Mutating a minibinder against an isochorismatase family protein

The target was an isochorismatase family protein from Pseudomonadota, possibly just one domain of it. The binding site spanned several strands, with helices and loops alongside. All structures and binding effects described here were computed, and none was measured.

Target sequence: MSAVPSPKRALLVIDMQVGLFHGPDRPHDGERVLANINRLIRRAHEAGAPVFAVRHTGPAGSPIAPDAPLAALLPELAIDTAHDIVFDKTRSSC

Starting binder, 63 residues: PEWRRLPREIRLPGVIRPSRATAHYPADRSAPPRELAVEDVDGVYIIRLPEDAAMPNVVLADL

Predicted starting complex, target first:
Amino acid sequence: MSAVPSPKRALLVIDMQVGLFHGPDRPHDGERVLANINRLIRRAHEAGAPVFAVRHTGPAGSPIAPDAPLAALLPELAIDTAHDIVFDKTRSSC
Amino acid sequence: PEWRRLPREIRLPGVIRPSRATAHYPADRSAPPRELAVEDVDGVYIIRLPEDAAMPNVVLADL
């Protein structure tokens, strides 16, 4: 039921991060979930729709601080860093 | 658990001003999409995620 999109639509992919996807809160059937999300990303790219990756991050020094390895987006996520936008749900301390 | 401390809001970058946002749950095919509250707080658009549900991995935003 994909209608012609006069209004633009954006795809946001949420919390697809190493520490969240492989940790104790790992989603059921994570490999298939990742494949489905990557398919959506590729379709959004083909349609010219904006794609955003939203991260959950913690404060500096925490296990999921913005530069911590566990906060990184999954390396298999099909985000195009030259075109797509990555931003964090939580702010660093201001 | 750390997921209980996850923020339930998404503060959008200033170029995104959606009229509507819908959460999808690809990890649970039986979970229907849910419409999300979208608020304009002093020019910052915020999408509110449901407190009584798992964190969605997909949000579709109508710009």
């Amino acid at each position: 039921m994909s209608a012609v999109p006069s209004p633009k639509r954006a795809l946001l992919v949420i919390d697809m991060q190493v520490g969240l996807f492989h940790g104790p809160d790992r989603p059921h059937d994570g490999e298939r979930v990742l494949a489905n999300i990557n398919r959506l990303i590729r379709r959004a790219h083909e349609a010219g729709a904006p794609v955003f990756a939203v991260r959950h991050t913690g404060p500096a020094g925490s296990p999921i601080a913005p530069d911590a390895p566990l906060a990184a987006l999954l390396p298999e996520l099909a985000i195009d860093t030259a075109h797509d936008i990555v931003f964090d749900k939580t702010r660093s301390s201001c | 658990p750390e997921w209980r401390r996850l923020p339930r809001e998404i503060r959008l970058p200033g170029v995104i001003r959606p009229s509507r946002a819908t959460a999808h749950y690809p990890a649970d095919r039986s979970a229907p999409p849910r419409e999300l509250a979208v608020e304009d707080v002093d020019g910052v658009y915020i999408i509110r995620l449901p407190e009584d549900a798992a964190m969605p991995n997909v949000v579709l935003a109508d710009l």

In the starting model, the binder's last strand paired with the target's backbone at Ala10, Leu12 and Ile14. Near the binder's other end, Pro7, Ile10, Pro13 and Ile16 lay across a surface formed by the target's Phe52, Phe87, Lys89 and Thr90. Each candidate was made from the working design, the best so far, and compared with it.

1. With N57E, predicted binding was unchanged. The binder's Asn57, in the last strand, had paired its backbone with target Ile14, hydrogen-bonded to that backbone through its side chain and rested against target Met16. Glutamate, which lacks the amide's donor group, kept only the backbone pairing. Elsewhere, binder Arg4 gained a salt bridge to target Asp25, so losses and gains may have offset each other. The starting sequence remained the working design.

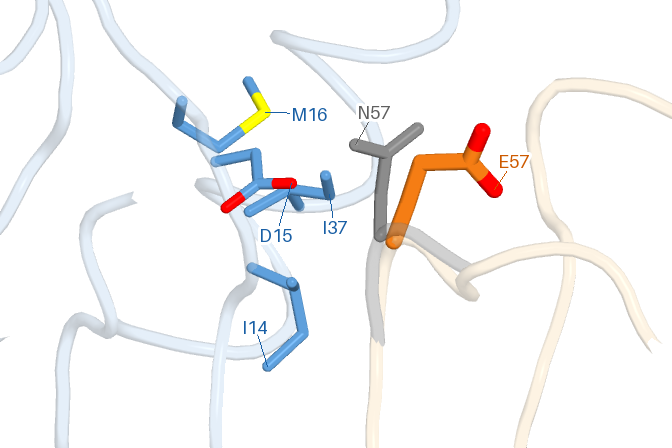
N57E with target Ile14, Asp15, Met16 and Ile37, showing the old side chain in gray, the new one in orange and target residues in blue. Dashes in these pictures mark polar contacts in a single prediction; the text counts only contacts that most of the models share.

2. A27Y made no real difference to predicted binding. Ala27, in a binder loop, had only grazed the target's Pro27 and Val33. The tyrosine ring lay against both and reached Asp29 and Gly30 as well, while the binder's neighboring Pro26 lost contact with target Ile37. Covering more of this partly polar surface brought no net benefit, and the mutation was dropped.

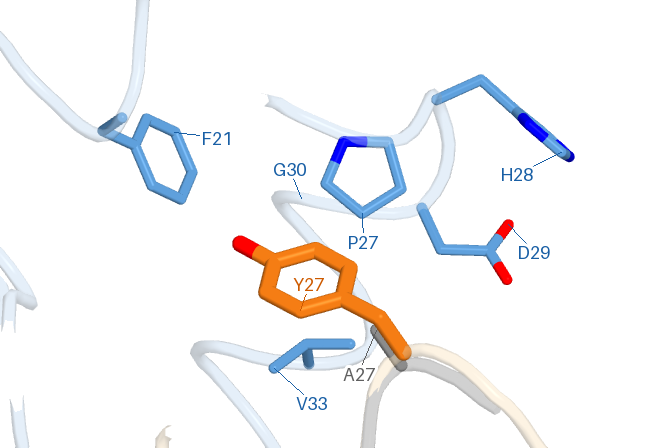
A27Y beside target Pro27, Asp29, Gly30 and Val33.

3. The L6V/R29Y candidate was about as likely to bind as the working design, by the model. Both positions lay in binder loops. Leu6 had only brushed target His56, whereas valine settled against His56 and Leu20. Tyrosine removed the like-charge pairing of binder Arg29 with target Arg32 and hydrogen-bonded to target Asn36. Those changes looked favorable, but binder Pro26 and Met55 lost contact with target Val33 and Ile14, respectively. Neither mutation was kept.

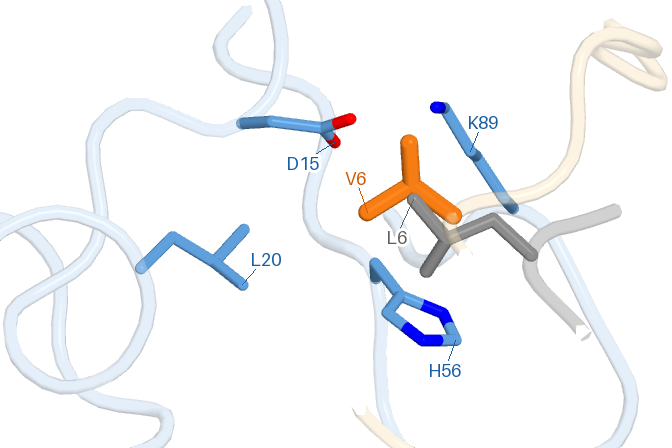
L6V among target Asp15, Leu20, His56 and Lys89.

4. L6V alone also left predicted binding unchanged. Valine again sat more snugly against target His56 than leucine had, this time without reaching Leu20. Exchanging one aliphatic side chain for another apparently mattered little here, and the starting sequence stood.

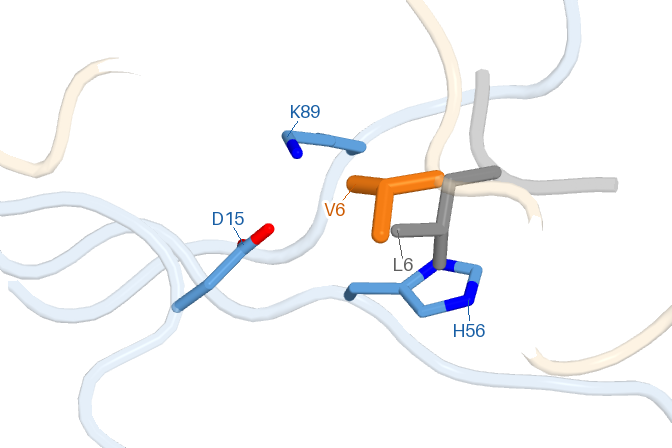
L6V near target Asp15, His56 and Lys89.

5. P1S/I16L was predicted to strengthen binding. Neither proline nor serine at the binder's N-terminus held a steady contact with the target. At loop position 16, isoleucine had touched target Phe52, and leucine kept that contact while adding target Leu12. Binder Trp3 also came to rest on target Leu20, and binder Leu63 on target Arg9. Leucine may have fitted the hydrophobic patch better, or serine may have freed the terminus, but the pair could not be separated. Both mutations entered the working design.

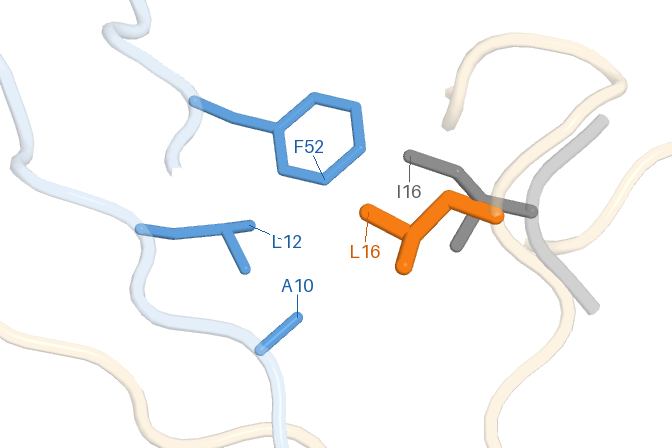
I16L with target Ala10, Leu12 and Phe52.

6. For V58I/L63A, the model gave neither a gain nor a loss. Val58, in the binder's last strand, had faced the target's helical Ile37 and Leu40, and the larger isoleucine reached Leu11 and Val13 too. At the binder's C-terminus, Leu63 had paired its backbone with target Lys8 and lain along Lys8, Arg9 and Ala10, whereas alanine kept only a glancing contact with Lys8. Fuller packing at one position may have paid for a looser end at the other. The pair was set aside.

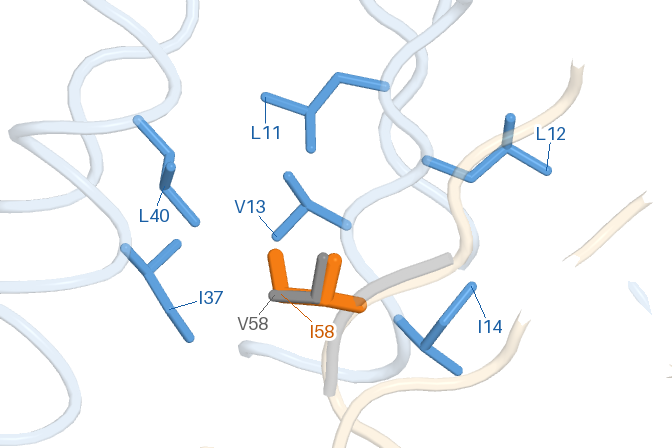
V58I amid target Leu11, Val13, Ile37 and Leu40.

7. L6R produced a predicted gain. In the working design, binder Leu6 had packed against target Leu20 and His56. Arginine stayed against Leu20 and formed a salt bridge with target Asp15. Nearby, binder Trp3 left Leu20 for a backbone hydrogen bond to His56 and contact with target Pro63. Arginine probably suited this spot because its aliphatic stem could cover the leucine while its charged tip met the aspartate, something neither leucine nor valine could do. Arg6 was carried forward.

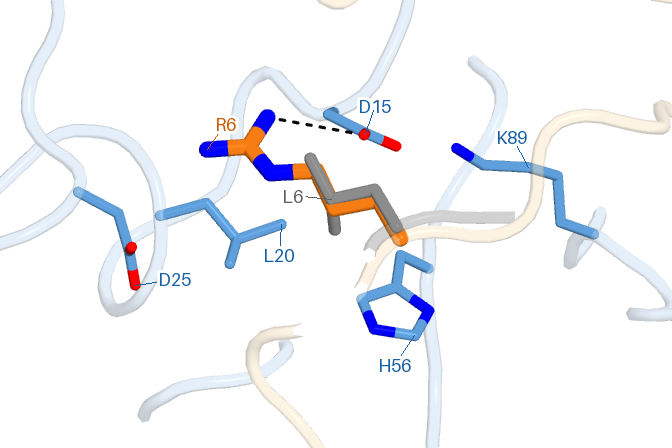
L6R among target Asp15, Leu20, Asp25, His56 and Lys89.

8. N57E, now in the updated working design, again had no appreciable effect on predicted binding. Glutamate preserved the backbone pairing with target Ile14 and touched Ile37, but gave up asparagine's side-chain hydrogen bond and its contact with target Met16. This second neutral result suggested that the amide contributed little. Asn57 stayed.

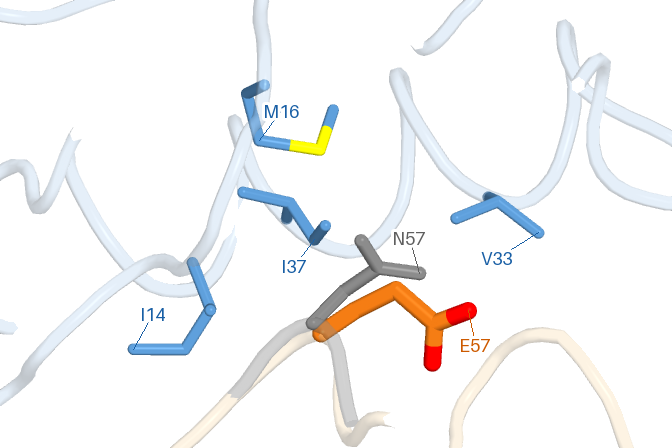
N57E beside target Ile14, Met16, Val33 and Ile37.

9. N57V was expected to be neither a stronger nor a weaker binder. Valine packed against target Ile14 but lost asparagine's hydrogen bonds to it, including the backbone pairing. The binder's adjacent Pro56 picked up target Pro27 and Val33, and that nonpolar contact may have compensated. Position 57 had now accepted amide, acidic and hydrophobic side chains alike, and the working design was left as it was.

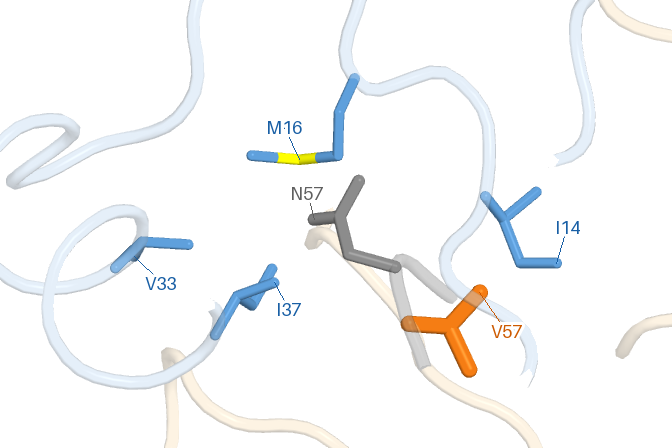
N57V with target Ile14, Met16, Val33 and Ile37.

10. Predicted binding held level with V58L/L60M, both in the binder's last strand. Leucine at 58 kept target Leu40 and traded Ile37 for Leu11. Methionine at 60 lay against target Arg9, where leucine had lain against Leu11. The salt bridge from binder Asp62 to Arg9 disappeared. The strand seemed able to redistribute its hydrophobic contacts without net cost, and neither mutation was retained.

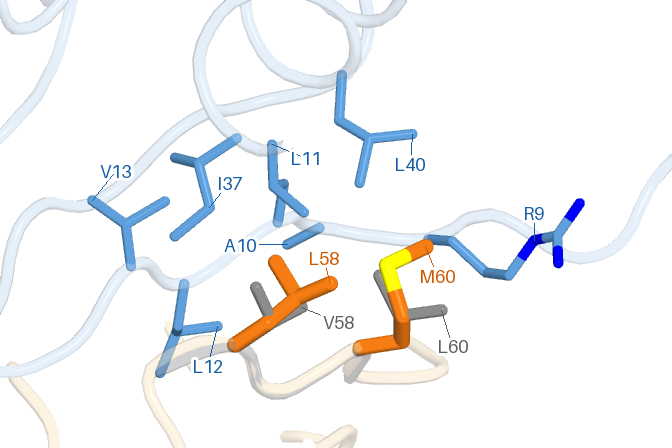
V58L/L60M with target Arg9, Leu11, Ile37 and Leu40.

11. P7A made the design more likely to bind, by the model. Pro7, in the binder's N-terminal loop, had rested on target His56 and Lys89. Alanine formed backbone hydrogen bonds to both and packed against Lys89, Thr90 and Arg91. Binder Arg5 and Arg6 also gained contact with target Arg91 and His56, respectively. Proline has no backbone NH and restricts the chain, so replacing it plausibly supplied a donor and let the loop seat more closely. This became the working design.

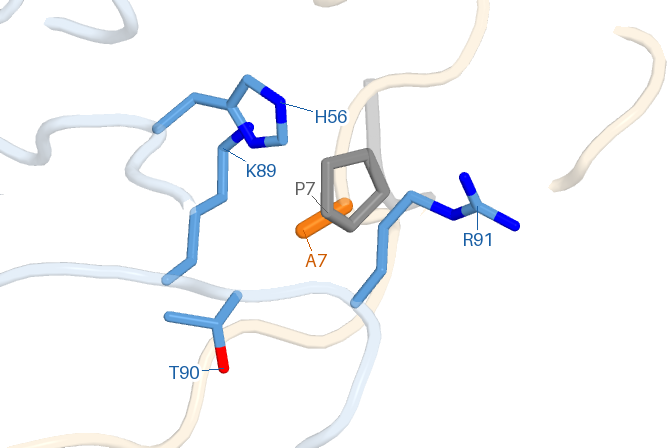
P7A beside target His56, Lys89, Thr90 and Arg91.

12. After L16V, predicted binding was essentially the same. The shorter valine kept target Phe52 but no longer reached target Leu12, and the binder's Leu12 and Val15 lost contact with target Phe87 and Phe52, respectively. The contacts did not explain why this thinner packing cost nothing. The result also argued against crediting the earlier P1S/I16L gain simply to leucine's reach. Leu16 was kept.

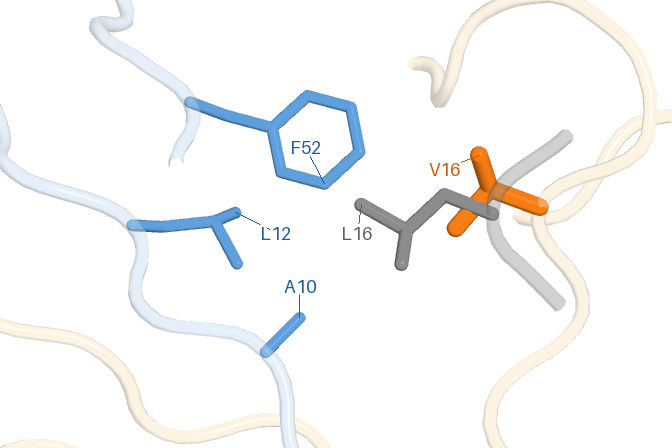
L16V near target Ala10, Leu12 and Phe52.

13. R6Y was predicted to weaken binding. Like arginine, tyrosine packed against target Leu20 and His56, but a hydrogen bond to target Asp25 replaced the salt bridge to Asp15. Binder Arg5 lost contact with target Arg91, and binder Ala7 with target Thr90. Since leucine, valine and tyrosine could all pack here, arginine's advantage most likely lay in its charge pairing with Asp15, perhaps helped by how it seated the loop. Arg6 remained.

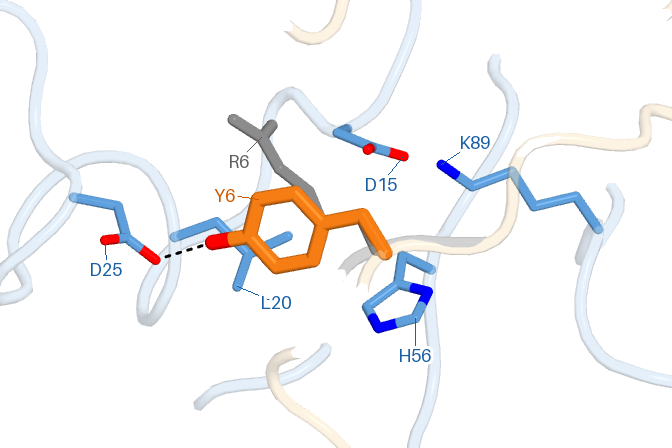
R6Y among target Asp15, Leu20, Asp25, His56 and Lys89.

14. S1A brought no change in predicted binding. By this stage the binder's Ser1 was hydrogen-bonded to target Asp25, and alanine, lacking the hydroxyl, made no lasting contact. Binder Glu2 gained contact with target Arg91. A hydrogen bond at a chain end, which is usually mobile and well solvated, was probably worth little. The working design kept its serine.

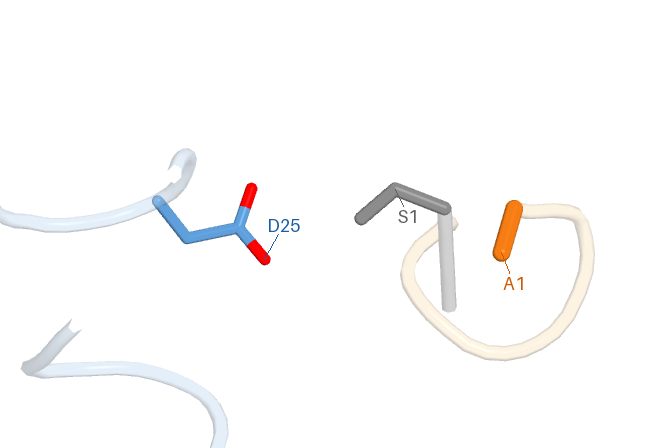
S1A next to target Asp25.

15. With M55T, the design was expected to bind about as well as before. Met55, in the loop leading into the binder's last strand, had packed on target Ile14, while the shorter, more polar threonine only skimmed Ile14 and Asp15. Binder Asn57 lost target Ile37, and binder Leu63 gained target Pro50. The methionine contact appeared dispensable, but threonine offered no advantage and was not adopted.

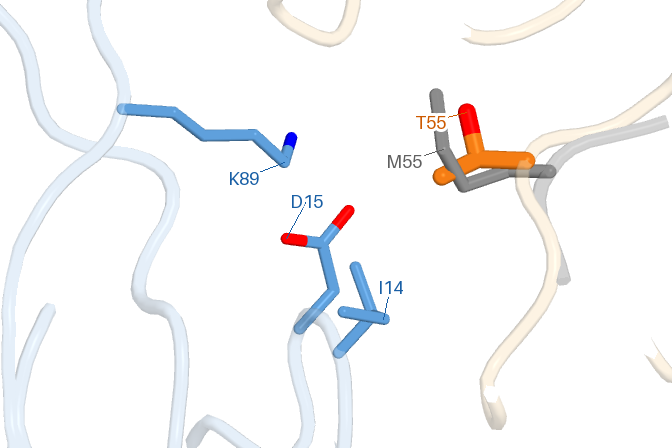
M55T near target Ile14, Asp15 and Lys89.

16. I47K/L63M caused a large predicted loss. Ile47, in the binder's fourth strand, had made only slight contact with target Leu12, and binder Leu63 had held the chain's end against target Lys8, Arg9 and Ala10. The model could not place the mutant on the target with confidence, so there were no new contacts to read. A charge in place of a hydrophobic strand residue may have disturbed the binder's fold or its approach to Leu12. The earlier tolerance of alanine at 63, alongside V58I, pointed the same way, but neither mutation was tested alone. Both were rejected.

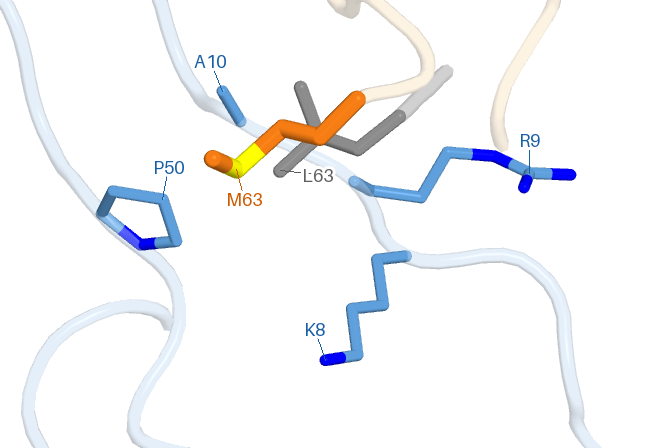
L63M with target Lys8, Arg9, Ala10 and Pro50.

The best design overall was the eleventh candidate, carrying P1S/L6R/P7A/I16L. It was expected to be a much stronger binder than the starting sequence, and its interface was predicted with confidence.

Final binder: SEWRRRAREIRLPGVLRPSRATAHYPADRSAPPRELAVEDVDGVYIIRLPEDAAMPNVVLADL

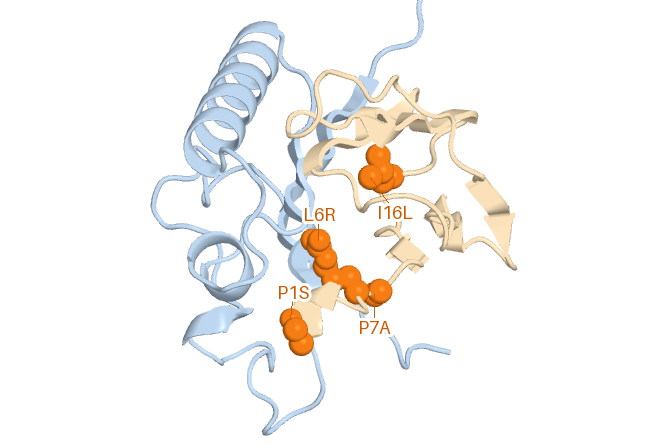
The whole final complex, with the target in pale blue, the binder in pale orange and side chains that differ from the start as orange spheres.

For this target, the predictions favored a binder that combined strand pairing with a closely seated N-terminal loop. Binder positions 57, 59, 61 and 63 paired through their backbones with the target's Ile14, Leu12, Ala10 and Lys8, while 58 and 60 presented hydrophobic side chains whose exact shape seemed to matter little. Nonpolar residues at binder positions 10, 12, 13, 15 and 16 covered target Phe52 and Phe87, and binder Trp3 lay against target Leu20, His56 and Ile64.

The clearest predicted preferences were for arginine at binder position 6, reaching target Asp15, and alanine at 7, with its backbone free to bond to target His56 and Lys89. The substitutions tried at binder positions 27, 55 and 57 offered nothing. The predictions argued against uncharged residues at 6, proline at 7 and the I47K/L63M combination, in which the lysine was the likelier, though unproven, cause of the loss.